The target is a bacterial transposase, or possibly one domain of it: MDFEIISDITNIEIIAIGTGIRNRERLQKQYGKGKWRKLKGIAQVQLPNGIVRLAEVHWYEAHGIGKKEFKLKLPFLD

The starting binder is a nanobody, numbered sequentially along its chain: QWQLVESGGGLVQAGGSLRLSCTASGFTVSSVVMGWYRQTAGNEREWVAFIYVKGRTRYADSVEGRFTISRDNAKNTVYLQMNSLKPEDTAVYYCAAFYVNYPRRTTYTYWGQGTPVTVSS

Folding the sequences together gives this model.
Amino acid sequence: MDFEIISDITNIEIIAIGTGIRNRERLQKQYGKGKWRKLKGIAQVQLPNGIVRLAEVHWYEAHGIGKKEFKLKLPFLD
Amino acid sequence: QWQLVESGGGLVQAGGSLRLSCTASGFTVSSVVMGWYRQTAGNEREWVAFIYVKGRTRYADSVEGRFTISRDNAKNTVYLQMNSLKPEDTAVYYCAAFYVNYPRRTTYTYWGQGTPVTVSS
């Protein structure tokens, strides 16, 4: 589903670190070596045609590389 | 009590410009995500632009490069500068504010009354 995060992300939690990440090898090949983490948080998202919902989002992050591969998780929270 | 009042709409020739204003009361425009939408008869409201709390802006593909959203915190007002207007920009333009109560996971959307814009060819 196409979406854009339009607010700060709140309620941030780490859900996997390092070798606990199933996609770790791919992330390192694609974006670089680093201390990869998988995180979740809550944000307002924009869907097609300007629909705004509250959702849980997941992403991967490494220091010096940034946040990659945001995913929207259903169901919406609002 | 939260209210939004739009102004600045009118009749303009294609290629012209208009500046819409949206003055808020009951809350500070920099505290929430603010946006502009537009609507033609018989259609759903179409998203035009957002301005985030931190000031970053986003635009629909159809208006990017021609429209600019901004805000003046001292006047508690959000603007939409519309340049290079086309007949297809003809619509009623609405200001919107999006509030979230995170503990209750509840979204409240506030709308103005709308300001009509007509772009003649």

All structures and binding effects described here are computational predictions, and none has been measured.

The first step, p.Phe50Arg + p.Val100Glu, is predicted to weaken binding greatly. In the starting binder, Phe50 in CDR2 rests against target Ile6 and Gln46, and Val100 in CDR3 against target Gln44 and Leu54. The variant cannot be placed reliably on the target, plausibly because charged side chains are costly to bury there.

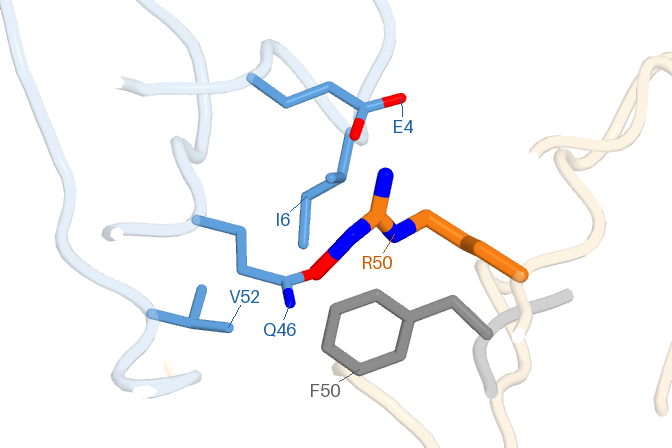
The p.Phe50Arg site, with the old side chain in gray, the new in orange, and target Glu4, Ile6, Gln46 and Val52 in blue. Each close-up shows one of several predicted models, with close polar atoms joined by dashes; some don't hold up in repeat predictions, and the text doesn't count them.

With p.Tyr52Phe + p.Phe98Asp, predicted affinity falls sharply. Tyr52 in CDR2 contacts target Ile6 and hydrogen-bonds to the Ile5 backbone, while Phe98 in CDR3 covers target Val52. No dependable complex emerges, and either the missing hydroxyl or a carboxylate facing valine could be responsible.

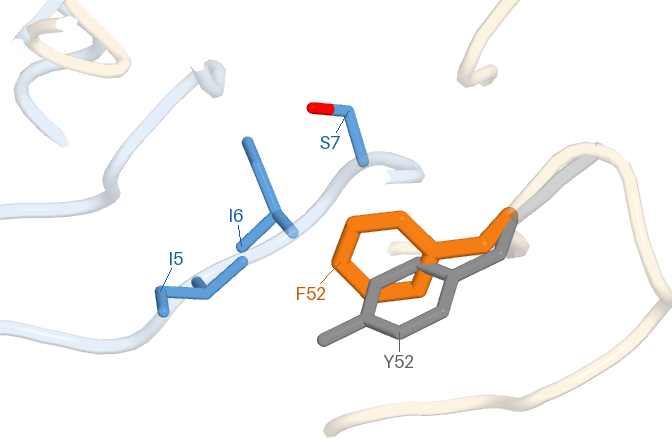
p.Tyr52Phe overlaid on the parent pose, near target Ile5, Ile6 and Ser7.

For p.Phe50Tyr + p.Val100Asn, predicted affinity is much lower. Both mutations bring uncharged polar groups into packing positions, suggesting that polarity alone may be unwelcome, although the new geometry is too uncertain to confirm this.

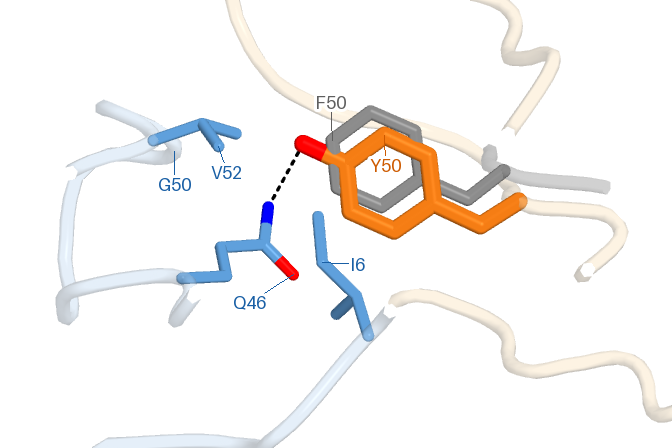
p.Phe50Tyr beside target Ile6, Gln46 and Val52.

The next step, p.Lys54Gly + p.Tyr102Phe, improves predicted binding, and the variant becomes the parent sequence. Lys54 in CDR2 only grazes target Asp8, so glycine sacrifices little. In CDR3, Phe102 keeps the tyrosine's contacts with target Thr10 and Ile42 and adds Leu54, perhaps because a ring without a hydroxyl better suits this nonpolar patch. Elsewhere, binder Tyr52 switches its hydrogen bond to target Gln46. Neither mutation can be credited alone.

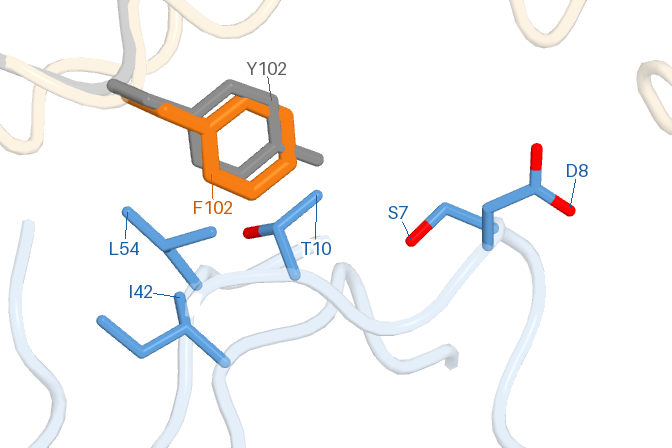
p.Tyr102Phe beside target Thr10, Ile42 and Leu54.

For p.Arg56Asn + p.Val100Met, predicted binding is severely reduced. The parent's Arg56 in CDR2 forms a salt bridge with target Glu4 that asparagine cannot reproduce, and methionine may be too long for the valine site. The variant's own contacts are unresolved.

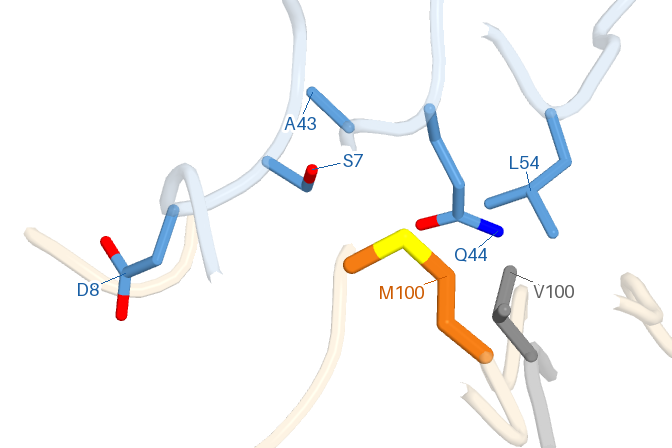
p.Val100Met near target Ala43, Gln44 and Leu54.

On its own, p.Arg58Gln lowers predicted affinity steeply. Arg58, also in CDR2, likewise pairs with target Glu4, and its neutral replacement leaves no well-defined binding mode. This isolates the value of the arginine, which probably lies in its charge and reach.

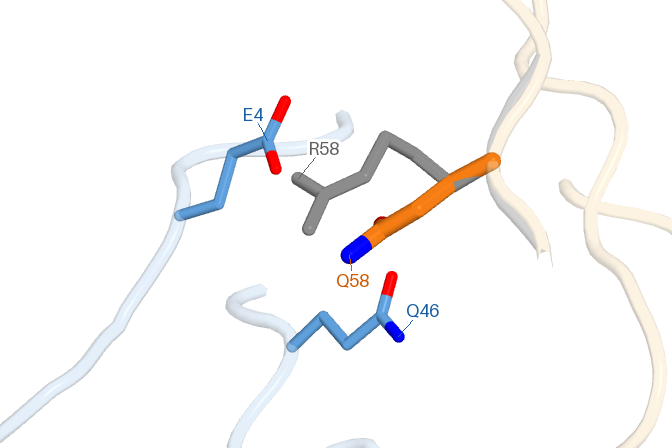
p.Arg58Gln overlaid on the parent pose, near target Glu4 and Gln46.

The pair p.Phe50Leu + p.Arg58His is predicted to weaken binding substantially. It removes the ring lying against target Gln46, Gly50 and Val52, and offers target Glu4 a shorter, mostly neutral histidine. The binder's placement becomes uncertain, and the previous step suggests that losing Arg58 could suffice.

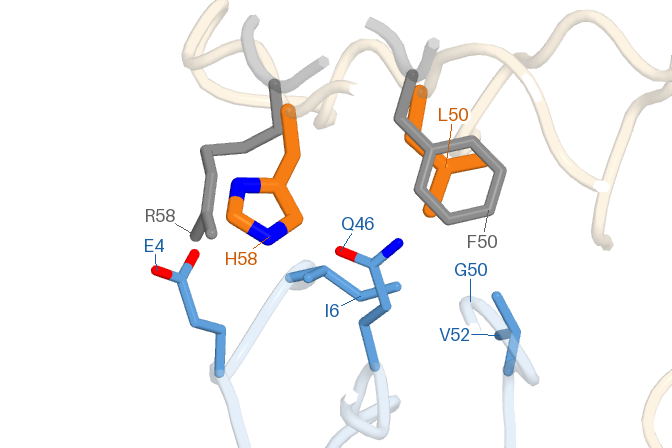
p.Phe50Leu + p.Arg58His with target Glu4, Gln46, Gly50 and Val52.

With p.Pro103Ala, predicted affinity rises, and the mutation joins the parent sequence. Neither residue at this CDR3 position makes lasting contact with the target. However, neighboring Phe102 now reaches target Ala43, and binder Arg56 gains packing against target Glu4. Releasing proline's backbone constraint may let the loop settle more favorably.

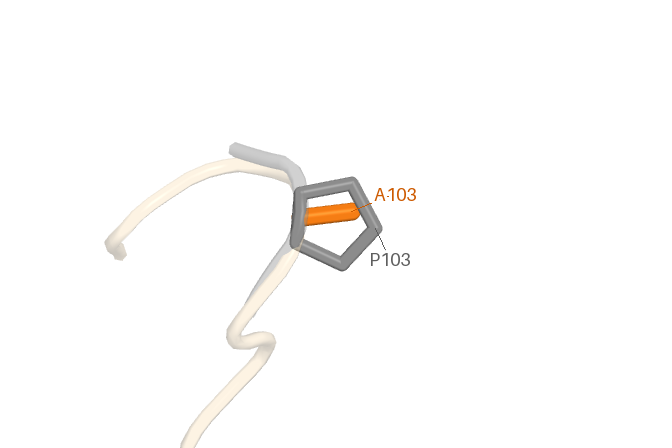
p.Pro103Ala, with no target residue close enough to be drawn.

Combining p.Arg58Leu + p.Val100Tyr gives a far lower predicted affinity. In this parent, Arg58 only brushes target Glu4 and Gln46, so its direct contacts explain little. Its charge may still matter, or tyrosine may fit poorly near target Gln44 and Leu54, but no reliable model distinguishes these possibilities.

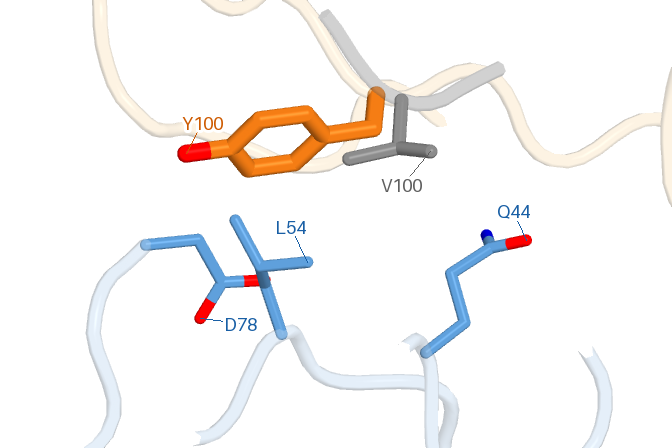
p.Val100Tyr overlaid on the parent pose, near target Gln44, Leu54 and Asp78.

The step p.Val33Ala + p.Arg58Tyr leaves predicted binding greatly reduced. Alanine shortens the CDR1 side chain that meets target Ile6, while tyrosine removes positive charge near target Glu4. Either could underlie the absence of a settled complex.

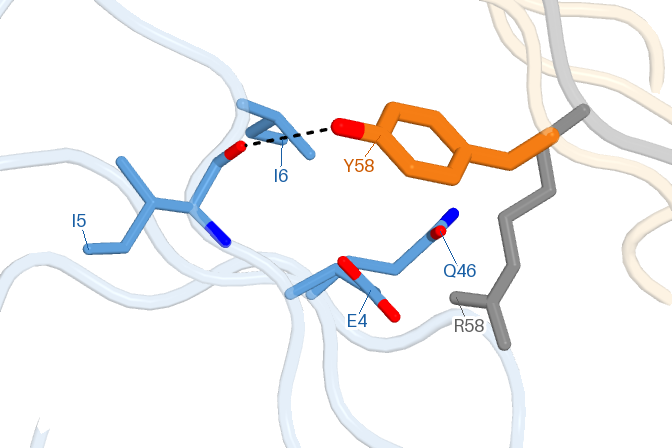
p.Arg58Tyr beside target Glu4, Ile6 and Gln46.

After the single mutation p.Phe102Leu, predicted affinity falls a long way. Phenylalanine spans target Ile42, Ala43 and Leu54, whereas leucine meets only Thr10, and binder Arg105 also loses target Leu54. Hydrophobicity alone seems insufficient here, and the broad, flat ring probably matters.

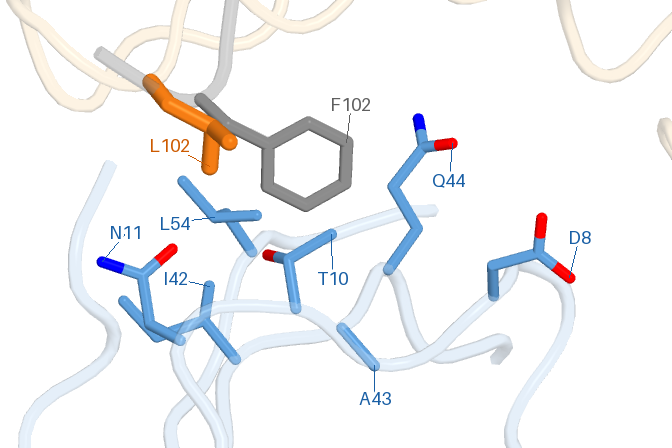
p.Phe102Leu among target Thr10, Ile42, Ala43 and Leu54.

With p.Phe50Leu + p.Arg105Lys, predicted affinity is lower. Binder Leu50 retains target Gln46 but gives up Gly50 and Val52, and Lys105 in CDR3 retains target Leu77 but not Leu54. Hydrogen bonds to target Asn49 and Ile5 disappear elsewhere. Because lysine preserves the charge, any cost at position 105 more likely reflects shape.

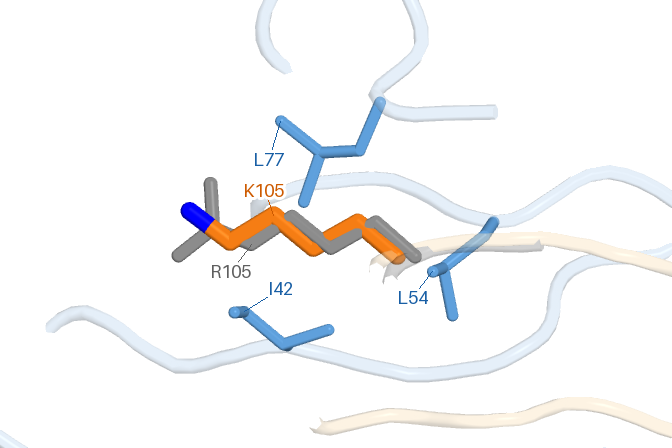
p.Arg105Lys near target Ile42, Leu54 and Leu77.

The step p.Phe50Ser + p.Val100His brings a large fall in predicted affinity. Serine is probably too small to replace the ring over target Gln46 and Val52, and histidine introduces polar bulk by target Leu54. The new contacts cannot be assigned with confidence.

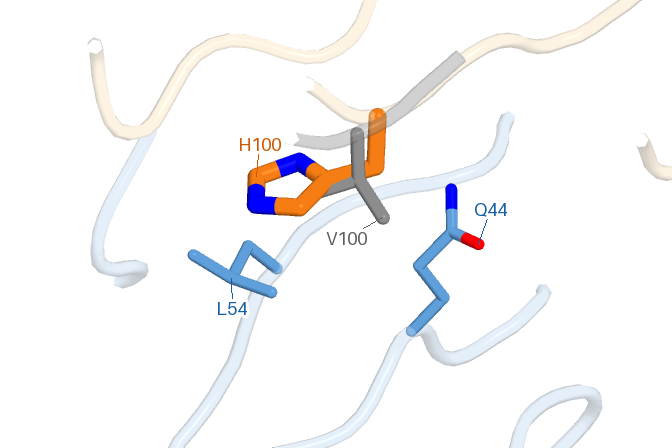
p.Val100His beside target Gln44 and Leu54.

Together, p.Val33Phe + p.Tyr52Phe are predicted to weaken binding severely. Both parent residues lean on target Ile6, and Tyr52 also hydrogen-bonds to target Gln46. Crowding at position 33 or loss of the hydroxyl could explain why no convincing arrangement is found.

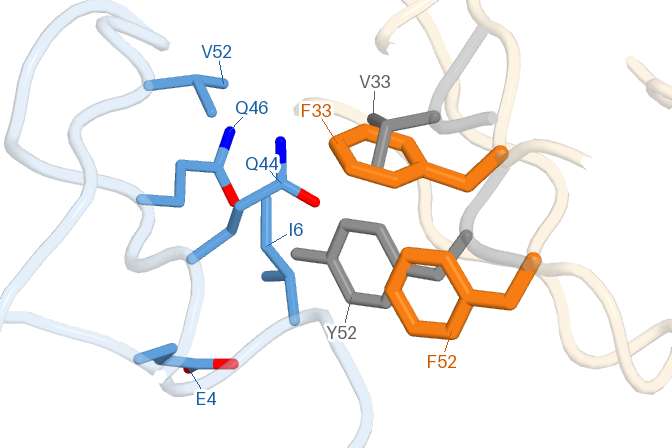
p.Val33Phe + p.Tyr52Phe with target Ile6, Gln44 and Gln46.

For p.Arg56Asn + p.Arg58Tyr, predicted affinity is again much lower. Arg56 in the parent both pairs with target Glu4 and hydrogen-bonds to the Ile5 backbone. Removing both arginines presumably leaves that glutamate without a countercharge, and the modelled orientation becomes unreliable.

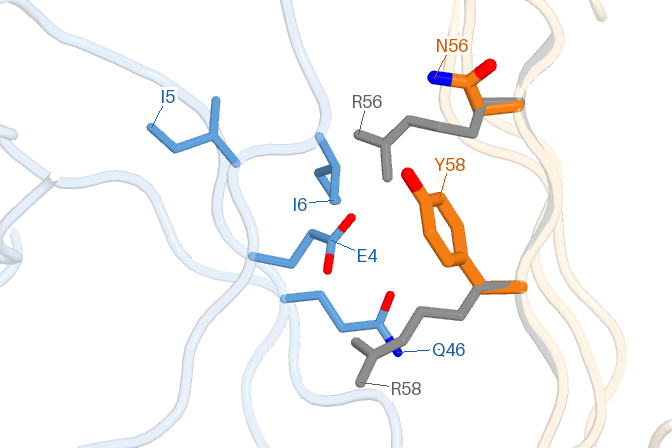
p.Arg56Asn + p.Arg58Tyr overlaid on the parent pose, near target Glu4 and Ile5.

Following p.Tyr52Ser + p.Phe102Leu, predicted binding is reduced. Binder Ser52 scarcely reaches target Ile6 and lacks the hydrogen bond to Gln46, while Leu102 holds target Ile42 and Leu54 but not Ala43. New contacts, including binder Val33 with target Ser7, may help explain why the loss is milder than for p.Phe102Leu alone.

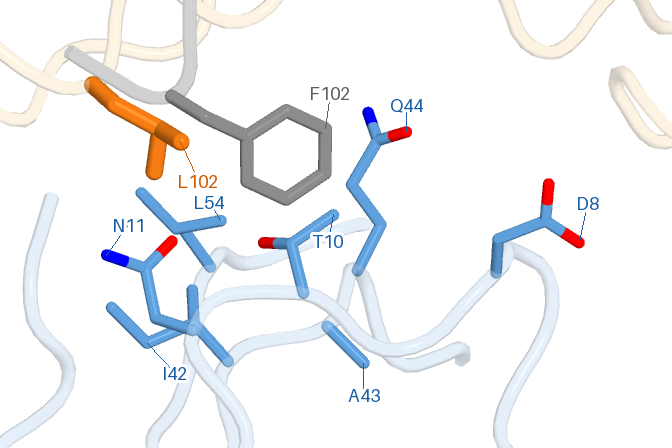
p.Phe102Leu near target Ile42, Ala43 and Leu54.

When p.Arg56Leu + p.Phe102Thr are introduced, predicted affinity falls steeply. A leucine side chain can supply neither the salt bridge to target Glu4 nor the hydrogen bond to the target Ile5 backbone, and threonine is probably too small and polar to cover target Ile42, Ala43 and Leu54. No trustworthy complex results, and the two effects cannot be separated.

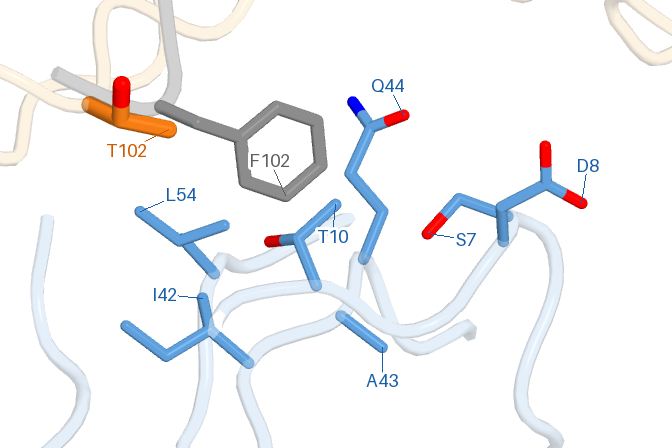
p.Phe102Thr near target Thr10, Ile42, Ala43 and Leu54.

The combination p.Phe50Met + p.Tyr99Glu is predicted to strengthen binding, and both mutations enter the parent sequence. Met50 keeps only the contact with target Gln46, and position 99 in CDR3 has no persistent target partner before or after. Framework Tyr37 regains packing on target Gly50, binder Arg105 exchanges target Leu77 for Ile42, and binder Val100 loses target Leu54. These mixed shifts do not explain the gain or show which mutation supplies it.

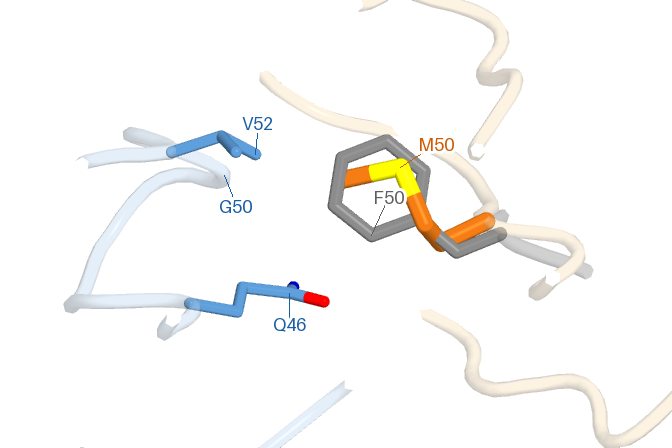
p.Phe50Met beside target Gln46, Gly50 and Val52.

With p.Val100Tyr + p.Arg105Val, predicted binding is greatly reduced. Binder Tyr100 keeps the valine's contact with target Gln44, extends to target Ser7 and Leu54, and hydrogen-bonds to target Thr10, while the shorter Val105 retains target Ile42 but loses Leu54. Although other hydrogen bonds form with target Gln44, binder Phe102 gives up target Ile42 and Ala43 and meets Asp8 instead. The added contacts apparently fail to compensate for this disturbed nonpolar packing.

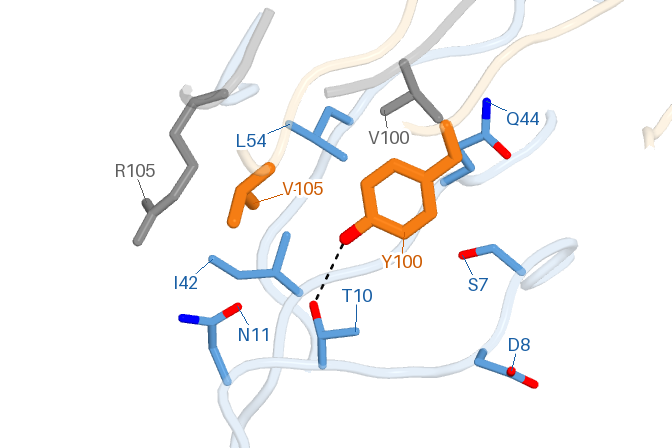
p.Val100Tyr + p.Arg105Val with target Ser7, Thr10, Ile42, Gln44 and Leu54.

The best design overall carries p.Phe50Met + p.Lys54Gly + p.Tyr99Glu + p.Tyr102Phe + p.Pro103Ala. Its predicted affinity is far higher than that of the starting binder, and its interface is modelled with confidence.

Its sequence is: QWQLVESGGGLVQAGGSLRLSCTASGFTVSSVVMGWYRQTAGNEREWVAMIYVGGRTRYADSVEGRFTISRDNAKNTVYLQMNSLKPEDTAVYYCAAFEVNFARRTTYTYWGQGTPVTVSS

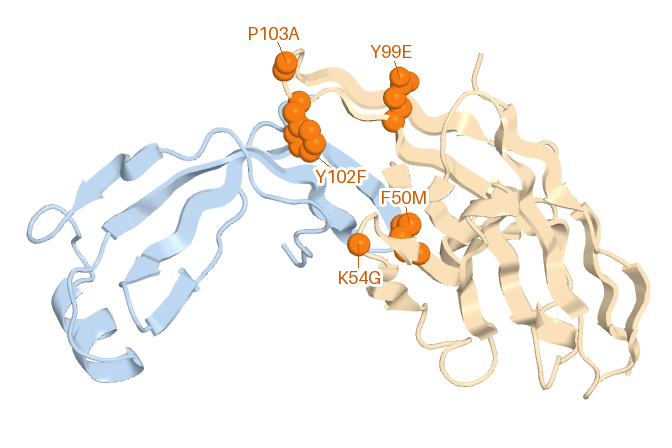
The whole final complex, with the target in pale blue, the binder in pale orange, and the side chains that differ from the start as orange spheres.

Against this target, the predictions favor a broad nonpolar ring at binder position 102, where phenylalanine covers target Thr10, Ile42, Ala43 and Leu54, with the long side chain of binder Arg105 sharing that patch. They also favor arginines at binder positions 56 and 58, near target Glu4. Arg56 makes the salt bridge in the final model, although only Arg58 is tested alone. Between these regions, binder Val33 and Tyr52 meet target Ile6, and the tyrosine also hydrogen-bonds to target Gln46. The preferred designs have methionine or phenylalanine at binder position 50, a compact valine at 100 against target Gln44, and phenylalanine at 98 over target Val52. Framework Tyr37, Arg45 and Trp47 engage the target around Asn49 and Gly50, and binder Thr107 hydrogen-bonds to target Asp78, but none of these is varied.

The predictions disfavor losing the ring at binder position 102 or the positive charge near target Glu4. With less certainty, because the mutations come in pairs, they also disfavor polar or charged side chains at binder positions 50, 98 and 100, leucine at 50, added bulk at 100, a change of size at 33, and replacement of Tyr52 or Arg105. Positions with little direct contact, namely 54, 99 and 103, appear more open to change, and alanine at 103 shows that such a position can raise predicted affinity by itself.